# Nanobody substitutions against the Uup C-terminal domain-containing protein

Our target is a bacterial ABC transporter Uup C-terminal domain-containing protein.

Target sequence: MERRTLEQLEAALDAVSRDLAPRVEELAQKSTEGALTPEEQREYAEIVRLNDRLSLLKLEAEEFWTMRAAS

Starting nanobody, numbered sequentially along the chain: EVQLVESGGGVVQPGGSLRLSCAASGYSLRYYTMYWYRQAAGIERELIASITLLGLTYYVKSVKGRFTISRDNSENTMYLQMNSLRAEDTGLYYCAKLTRPRLFSPIPSDSDYLYWGQGTLVTVSS

Co-folded model of the target and the binder:
Amino acid sequence: MERRTLEQLEAALDAVSRDLAPRVEELAQKSTEGALTPEEQREYAEIVRLNDRLSLLKLEAEEFWTMRAAS
Amino acid sequence: EVQLVESGGGVVQPGGSLRLSCAASGYSLRYYTMYWYRQAAGIERELIASITLLGLTYYVKSVKGRFTISRDNSENTMYLQMNSLRAEDTGLYYCAKLTRPRLFSPIPSDSDYLYWGQGTLVTVSS
């Protein structure tokens, strides 16, 4: 049951990542070229924050499952 | 053209330290999660550490507390500080990035494709 919940979380995050991938690629390219507008800079900064926050959530969820399986 | 060039490998005694560098070119590494892998002879490459865009780090259990991943975006370079080295740390060390930007991948999935450097050899022996 809890393993299924972790799998559902990972699948949902994968879907969001796939949906955002074209825009992330575009913003990354523009940022490398120094071509981001101020609005695009803010958009990319929010995506970068989201990435780190949800990456941390993913890692914490995996560690929690591992701790429960060990106990 | 994306290139990743590892350096800093060498021969050290158990308990010693090395600092590896990964110089990136053809892209700005600050926009990608970056990874260190290692490969002992006859074994598959294994992920050992990663660092995300804002500096969230991940380490596998065998290196946690001994290795530190970092990066300097102004030099377009990632580092791996390796302390308290053991014989089982011997191997080729690779830096890697995803071929396409992917969110929420502090650990790459089986379906992810990676660009690799050529590797730098670390030998831990007395």
């Amino acid at each position: 049951m809890e393993r299924r919940t972790l799998e559902q979380l990972e699948a949902a995050l994968d879907a969001v990542s796939r949906d955002l991938a074209p825009r992330v690629e575009e913003l990354a390219q523009k940022s490398t070229e120094g071509a981001l507008t101020p609005e695009e800079q803010r958009e990319y900064a929010e995506i970068v924050r989201l990435n780190d926050r949800l990456s941390l959530l993913k890692l914490e969820a995996e560690e929690f499952w591992t701790m429960r399986a060990a106990s | 053209e994306v290139q990743l060039v590892e350096s800093g490998g060498g021969v050290v005694q158990p308990g010693g330290s090395l600092r590896l560098s990964c110089a990136a070119s053809g892209y700005s590494l600050r926009y990608y999660t970056m990874y260190w892998y290692r490969q002992a002879a006859g074994i598959e490459r294994e992920l050992i550490a990663s660092i995300t865009l804002l500096g969230l780090t991940y380490y596998v259990k065998s290196v946690k507390g001994r290795f530190t991943i970092s990066r300097d975006n102004s030099e377009n370079t990632m580092y791996l500080q390796m302390n308290s080295l053991r014989a089982e740390d011997t191997g080729l060390y690779y830096c890697a990035k995803l071929t396409r930007p992917r969110l929420f991948s502090p650990i790459p999935s089986d379906s992810d494709y990676l660009y690799w450097g050529q590797g730098t050899l670390v030998t831990v022996s007395s």

Every structure and outcome here comes from computation, and none from a measurement.

## S28H and L103Y

We begin with two substitutions in the binder. S28, in CDR1, only grazes target T32. L103, in CDR3, rests against target S17, L20, V24, I47 and N51, and hydrogen-bonds through the backbone to S17.

This mutant is predicted to be damaging. It has no reliable placement on the target, so we cannot read its contacts. Tyrosine may be too bulky and polar for leucine's site, though the histidine could also contribute. The starting nanobody remains our working design.

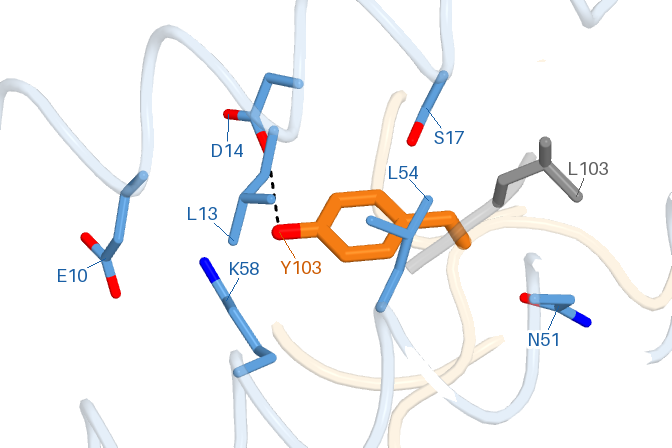
L103Y is shown with the old side chain in gray, the new one in orange, and target residues including S17 and N51 in blue. Dashes in these pictures mark polar contacts in a single prediction; the text follows the consensus of the predictions, so the two can differ.

## T52H

Over in CDR2, binder T52 makes a hydrogen bond to target D52.

Histidine here is predicted to be damaging, and no dependable complex emerges. Histidine can hydrogen-bond too, but its ring probably cannot reproduce the geometry of threonine's short, hydroxyl-bearing side chain.

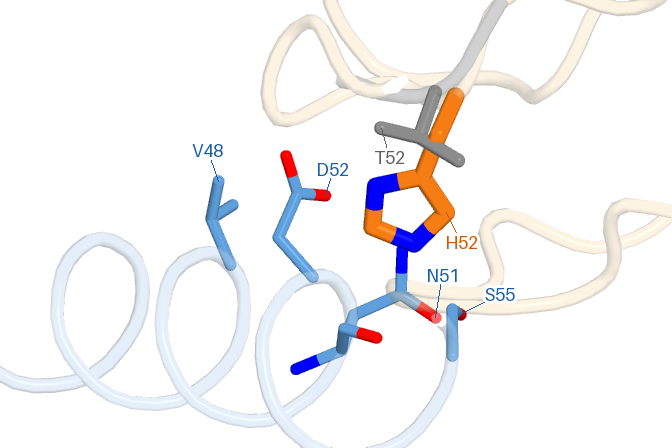
T52H is laid onto the working design's pose, beside target V48, N51, D52 and S55.

## L56V and P101V

Now we put a valine in each of two loops. Binder L56, in CDR2, touches target S55 and L56, while P101, in CDR3, lies against target V24 and E25.

The pair is predicted to be advantageous and enters the working design. V56 touches target D52 and L56, and neighboring binder G55 gains a backbone hydrogen bond to D52. V101 keeps proline's partners, adds target A21, and forms a backbone hydrogen bond to E25. Valine has the backbone NH that proline lacks, which may help, but we cannot divide the credit between the substitutions.

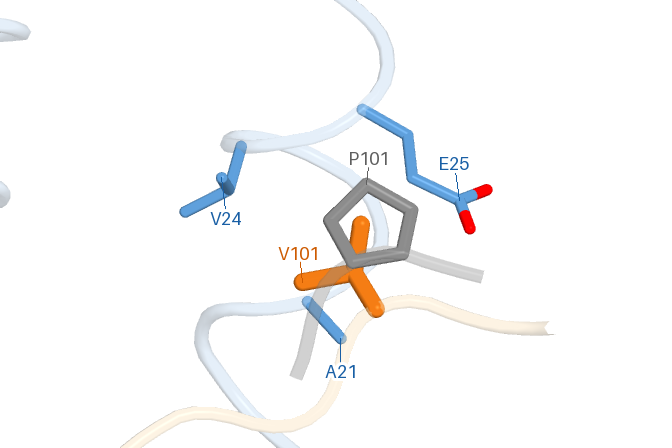
P101V appears with target A21, V24 and E25.

## R30H and V101H

Binder R30, in CDR1, has no lasting contact with the target, whereas V101 sits on target A21, V24 and E25. Both become histidine.

The prediction is that this is damaging. H30 stays out of contact. H101 retains V24 and E25, including the backbone bond, but loses A21. Compact valine may fit this helix surface better, although an indirect effect from position 30 remains possible.

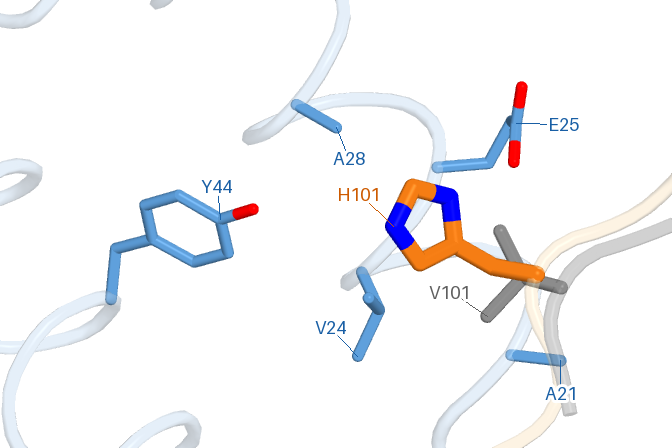
V101H is drawn with target A21, V24, E25, A28 and Y44.

## L103E

In the working design, binder L103 contacts target S17, L20, V24 and N51. What happens if it becomes glutamate?

The substitution is predicted to be severely damaging, leaving no trustworthy pose. The likely reason is the cost of stripping water from a charged group and placing it beside the target's leucine and valine.

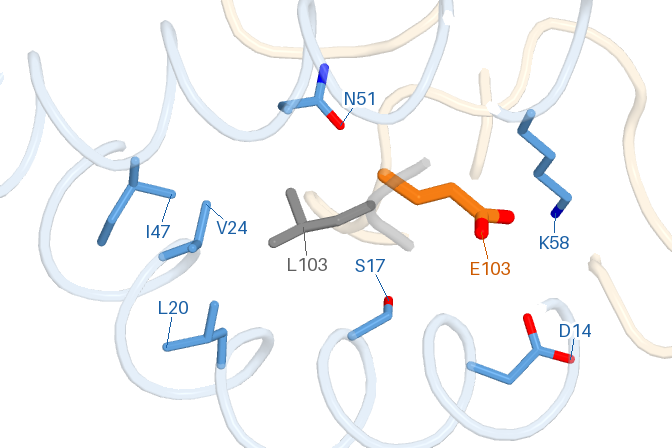
L103E is overlaid on the working design's pose, among target residues including S17, L20, V24 and N51.

## V56I and P106V

Binder V56 touches target D52 and L56, and P106, in CDR3, touches target S55 and L59. Both replacements are hydrophobic.

Together they are predicted to be damaging. Each new side chain keeps the same partners, but binder G55 loses its backbone bond to D52. Perhaps isoleucine nudges CDR2, or CDR3 loosens without its proline.

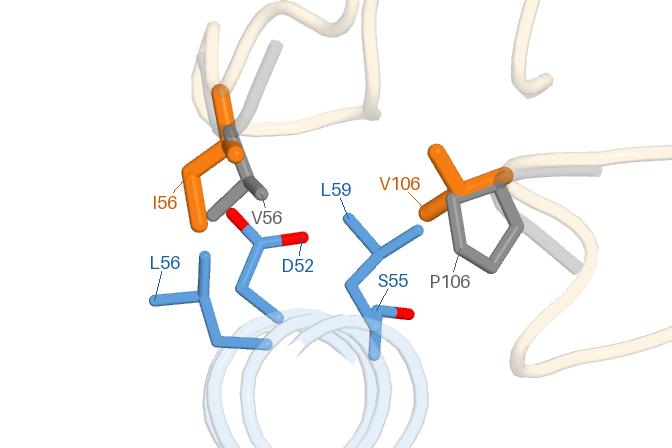
V56I and P106V are shown with target D52, S55, L56 and L59.

## L54V and F104V

Binder L54, in CDR2, covers target V48, R49 and D52, with a backbone bond to D52. Binder F104, in CDR3, nestles among target L13, V16, S17, L50, N51 and L54, with backbone bonds to N51 and K58.

Shrinking both to valine is predicted to be highly damaging, and the mutant cannot be placed with confidence. Valine probably leaves much of phenylalanine's hydrophobic pocket empty, though the CDR2 substitution may add to the loss.

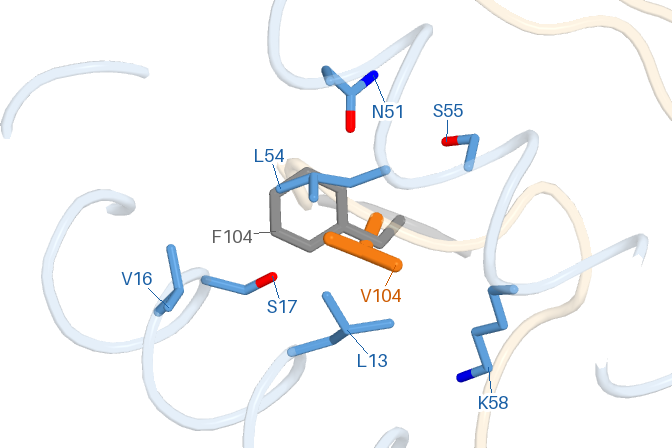
F104V appears among target residues including L13, V16, N51 and L54.

## T57F and F104A

This mutant adds a ring at binder T57, which just brushes target L59, and removes the ring of F104 from the pocket around target L13, V16 and L50.

It is predicted to be very damaging, with no clear binding arrangement. Alanine would fill little of that pocket, and a ring over in CDR2 presumably cannot compensate. It might even bring a cost of its own.

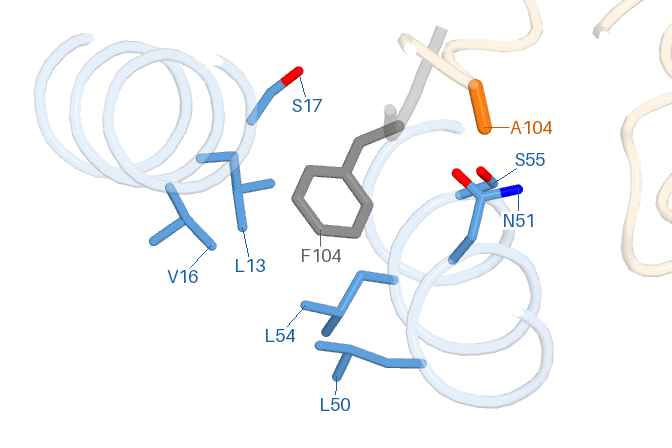
F104A is laid onto the working design's pose, with target residues including L13, V16, L50 and L54.

## S28T and V101F

Here binder S28, at the fringe of target T32, gains a methyl group. V101, on target A21, V24 and E25, becomes aromatic.

We get a mutant predicted to be strongly damaging. Its pose is too uncertain for contacts to explain why. Phenylalanine may suit the site poorly, but we cannot separate that from the effect of threonine.

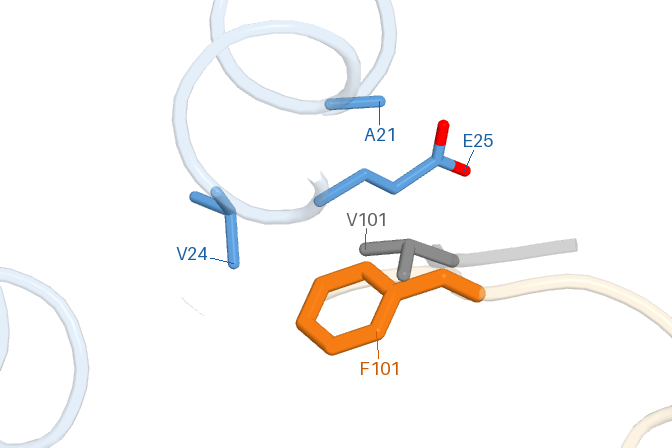
V101F is drawn beside target A21, V24 and E25.

## T33R and V56A

Binder T33, in CDR1, makes only glancing contact with target N51, and V56 leans on target D52 and L56.

These substitutions are predicted to be severely damaging, and no convincing complex forms. A long, charged arginine might crowd the interface, while alanine might give up useful packing. Either or both could matter.

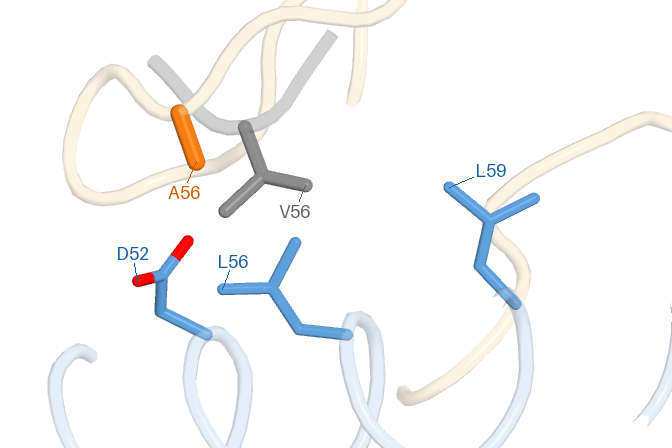
V56A is shown with target D52, L56 and L59.

## L53P and V101F

Binder L53, in CDR2, touches target V48. We pair a proline there with phenylalanine in place of V101, the residue facing target A21, V24 and E25.

The combination is predicted to be damaging. This time we can inspect the contacts: P53 still touches V48, and F101 keeps V24, E25 and the backbone bond. However, F101 misses A21, and binder L103 loses V24. Histidine at 101 also missed A21, which suggests that large rings sit less snugly here than valine.

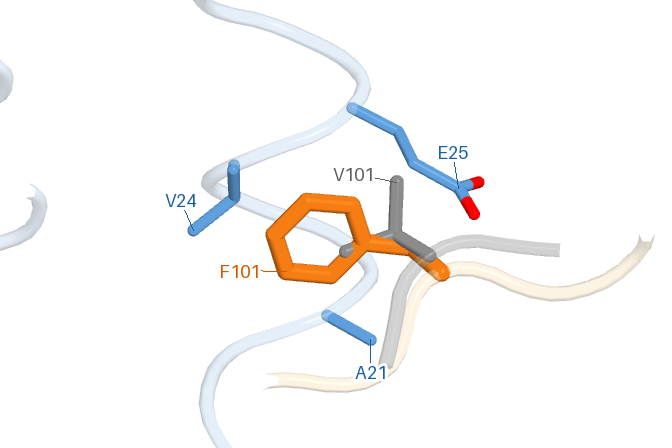
This mutant's V101F appears with target A21, V24 and E25.

## Y31Q and F104M

Two aromatic residues now give way to flexible side chains. Binder Y31, in CDR1, lies against target S31 and Y44 and hydrogen-bonds to that serine. F104 occupies the pocket lined by target L13, V16, L50 and L54.

The result is predicted to be highly damaging, with no pose we can rely on. Methionine is large and nonpolar, yet it may be a poor match for the space a flat ring fills. Losing the tyrosine could matter just as much.

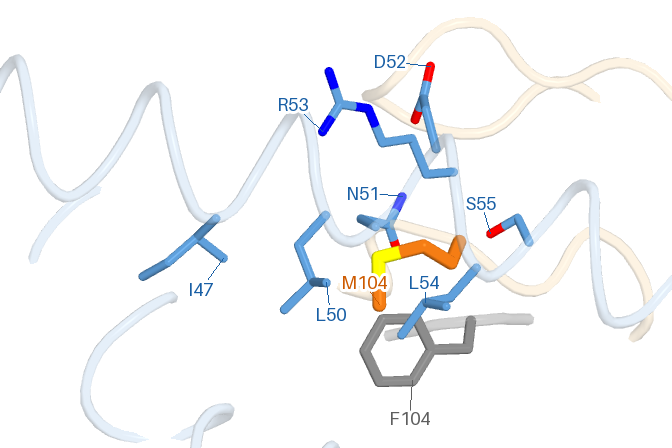
F104M is superimposed on the working design's pose, with target residues including I47, L50, N51 and L54.

## R30K

Next we exchange one positive side chain for another at binder R30, which has no stable partner on the target.

Lysine is predicted to be tolerated, with essentially no change, and the working design keeps arginine. K30 finds no stable partner either, so the substitution probably disturbs little.

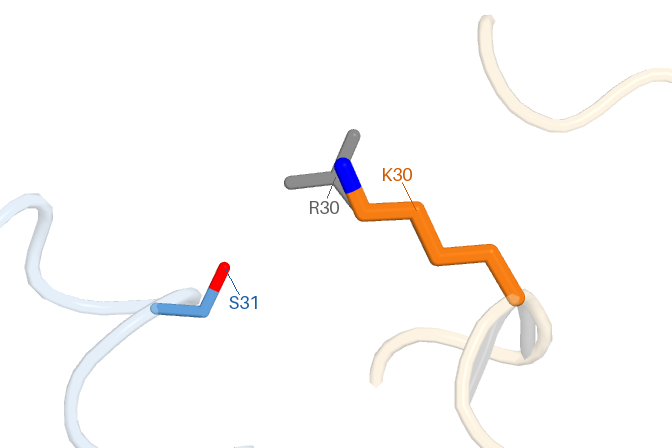
R30K is drawn with target S31.

## L53F and L54N

Back in CDR2, binder L53 touches target V48, while its neighbor L54 spans target V48, R49 and D52 and makes a backbone bond to D52.

This pair is predicted to be tolerated, about level with the working design, and is not carried forward. F53 and N54 each contact only V48. The backbone bonds from binder positions 54 and 55 to D52 disappear, and binder L103 loses target V24, but binder R30 gains a backbone bond to target Y44. That bond or the larger ring may offset the losses.

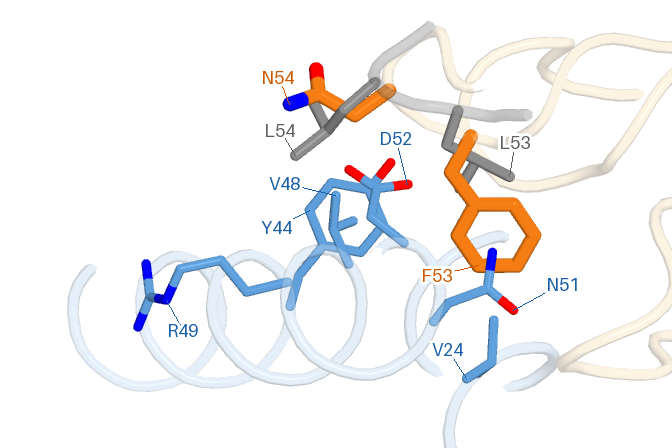
L53F and L54N appear with target residues including Y44, V48, R49 and D52.

## L53P and T99V

Proline again replaces binder L53 against target V48. This time it comes with a valine in place of T99, a CDR3 residue with no persistent target contact.

The mutant is predicted to be advantageous, and both substitutions join the working design. The contacts do not explain the gain. P53 keeps V48 and V99 stays off the target, while binder V101 loses its backbone bond to target E25 and L103 loses target V24. Proline might stiffen CDR2, or valine might support CDR3 from within, but neither is tested alone.

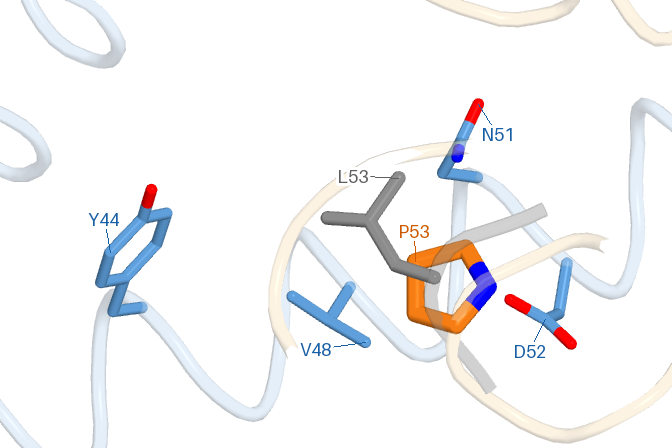
L53P is shown beside target Y44, V48, N51 and D52.

## S105G and P106T

Further along CDR3, binder S105 skims target S55, and P106 rests on target S55 and L59.

Replacing them is predicted to be strongly damaging. G105 has no consistent contact, and T106 keeps only L59. Binder I107 also loses target L59, although L103 picks up target I47. Adding glycine while removing proline probably makes the loop more flexible right beside F104, so holding its bound shape would cost more.

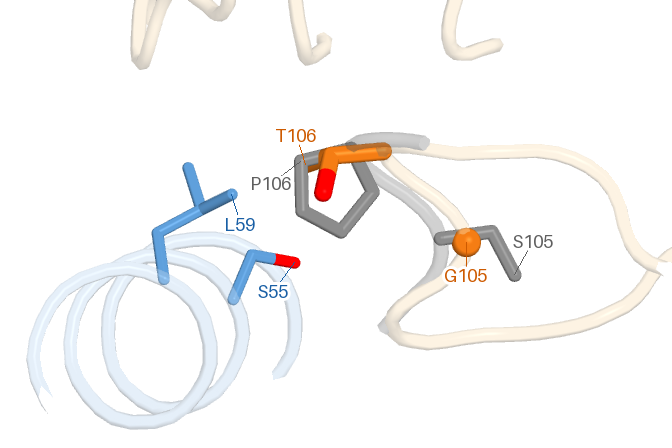
S105G and P106T are drawn with target S55 and L59.

## L29F

Binder L29, in CDR1, has no sustained contact with the target. What does a phenylalanine do there?

It is predicted to be advantageous, and the working design takes it up. F29 does not engage the target either, but contacts appear elsewhere. Binder S28 hydrogen-bonds to target S31, V101 regains its backbone bond to target E25, and L103 touches target I47. The benefit is presumably indirect, perhaps because the larger ring packs within the nanobody and helps position its loops.

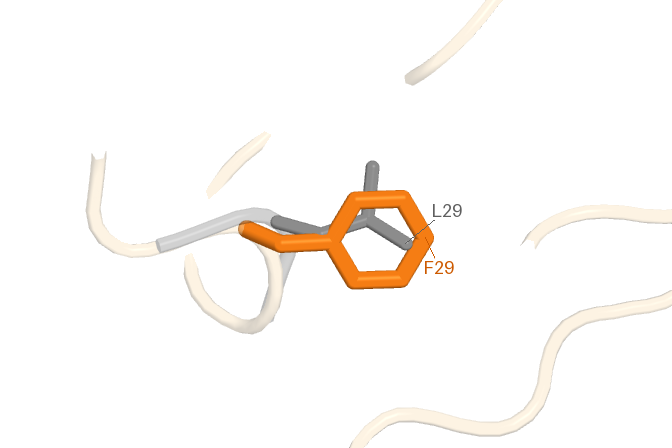
L29F is shown with no target residue near enough to be drawn.

## L54N and F104I

Binder L54 lies across target V48, R49 and D52. F104 sits among target L13, V16, S17, L50, N51 and L54, with backbone bonds to N51 and K58.

These substitutions are predicted to be severely damaging. N54 hydrogen-bonds to D52 but gives up leucine's packing. I104 touches target L13, V16, L54 and K58 and keeps the backbone bond to N51, yet loses the bond to K58 and the packing against S17, L50 and N51. Elsewhere, binder Y31 loses target V48, G55 loses its bond to D52, and L103 trades target I47 for V24, while S28 gains a bond to target T32. Since L54N is tolerated alongside L53F, an underfilled pocket at 104 is the likelier cause, though the different background leaves room for doubt.

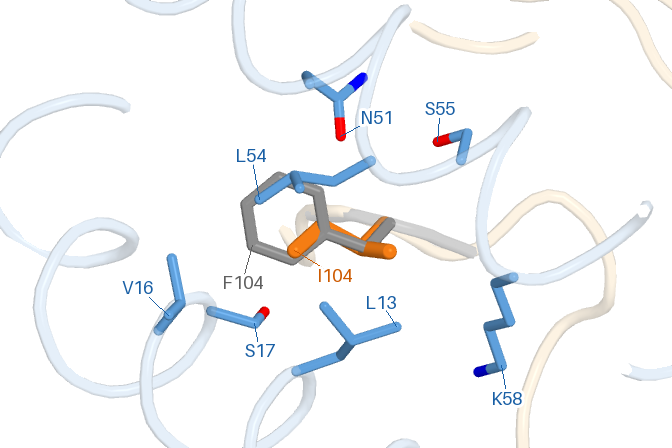
F104I appears among target residues including L13, V16, N51, L54 and K58.

## The design with L29F, L53P, L56V, T99V and P101V

The best design in the series carries these five substitutions. It is predicted to be far better than the starting nanobody, and its interface is modelled with confidence.

Final sequence: EVQLVESGGGVVQPGGSLRLSCAASGYSFRYYTMYWYRQAAGIERELIASITPLGVTYYVKSVKGRFTISRDNSENTMYLQMNSLRAEDTGLYYCAKLVRVRLFSPIPSDSDYLYWGQGTLVTVSS

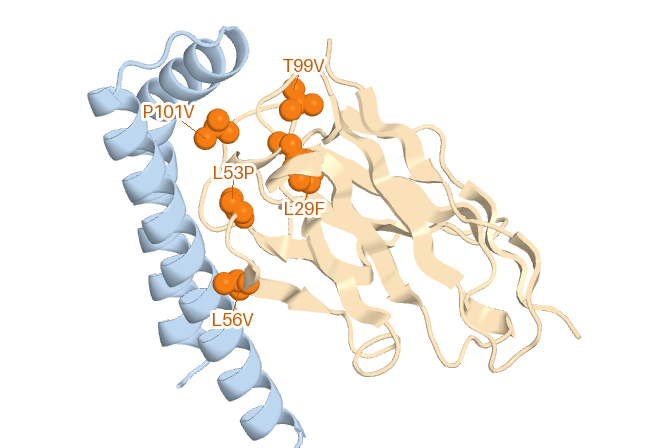
The whole final complex is shown with the target in pale blue, the binder in pale orange, and the side chains that differ from the start as orange spheres.

So what does this target want from a binder? In CDR3, the predictions favor phenylalanine at 104, in the pocket of target L13, V16, L50 and L54, and leucine at 103, against target L20 and I47. They also favor a compact valine at 101 and a proline at 106.

In CDR2, they favor threonine at 52, hydrogen-bonded to target D52, with nonpolar P53, L54 and V56 along the same target helix, though 53 and 54 allow some variation. Binder Y31 and Y58 add aromatic packing against target Y44 and L59, respectively. Away from the contacts, phenylalanine at 29 is favored, as is valine at 99 when paired with P53.

The predictions argue most directly against glutamate at 103 and histidine at 52. Paired substitutions also caution against giving up the ring at 104, putting aromatic rings at 101 or 103, and loosening the loop at 105 and 106.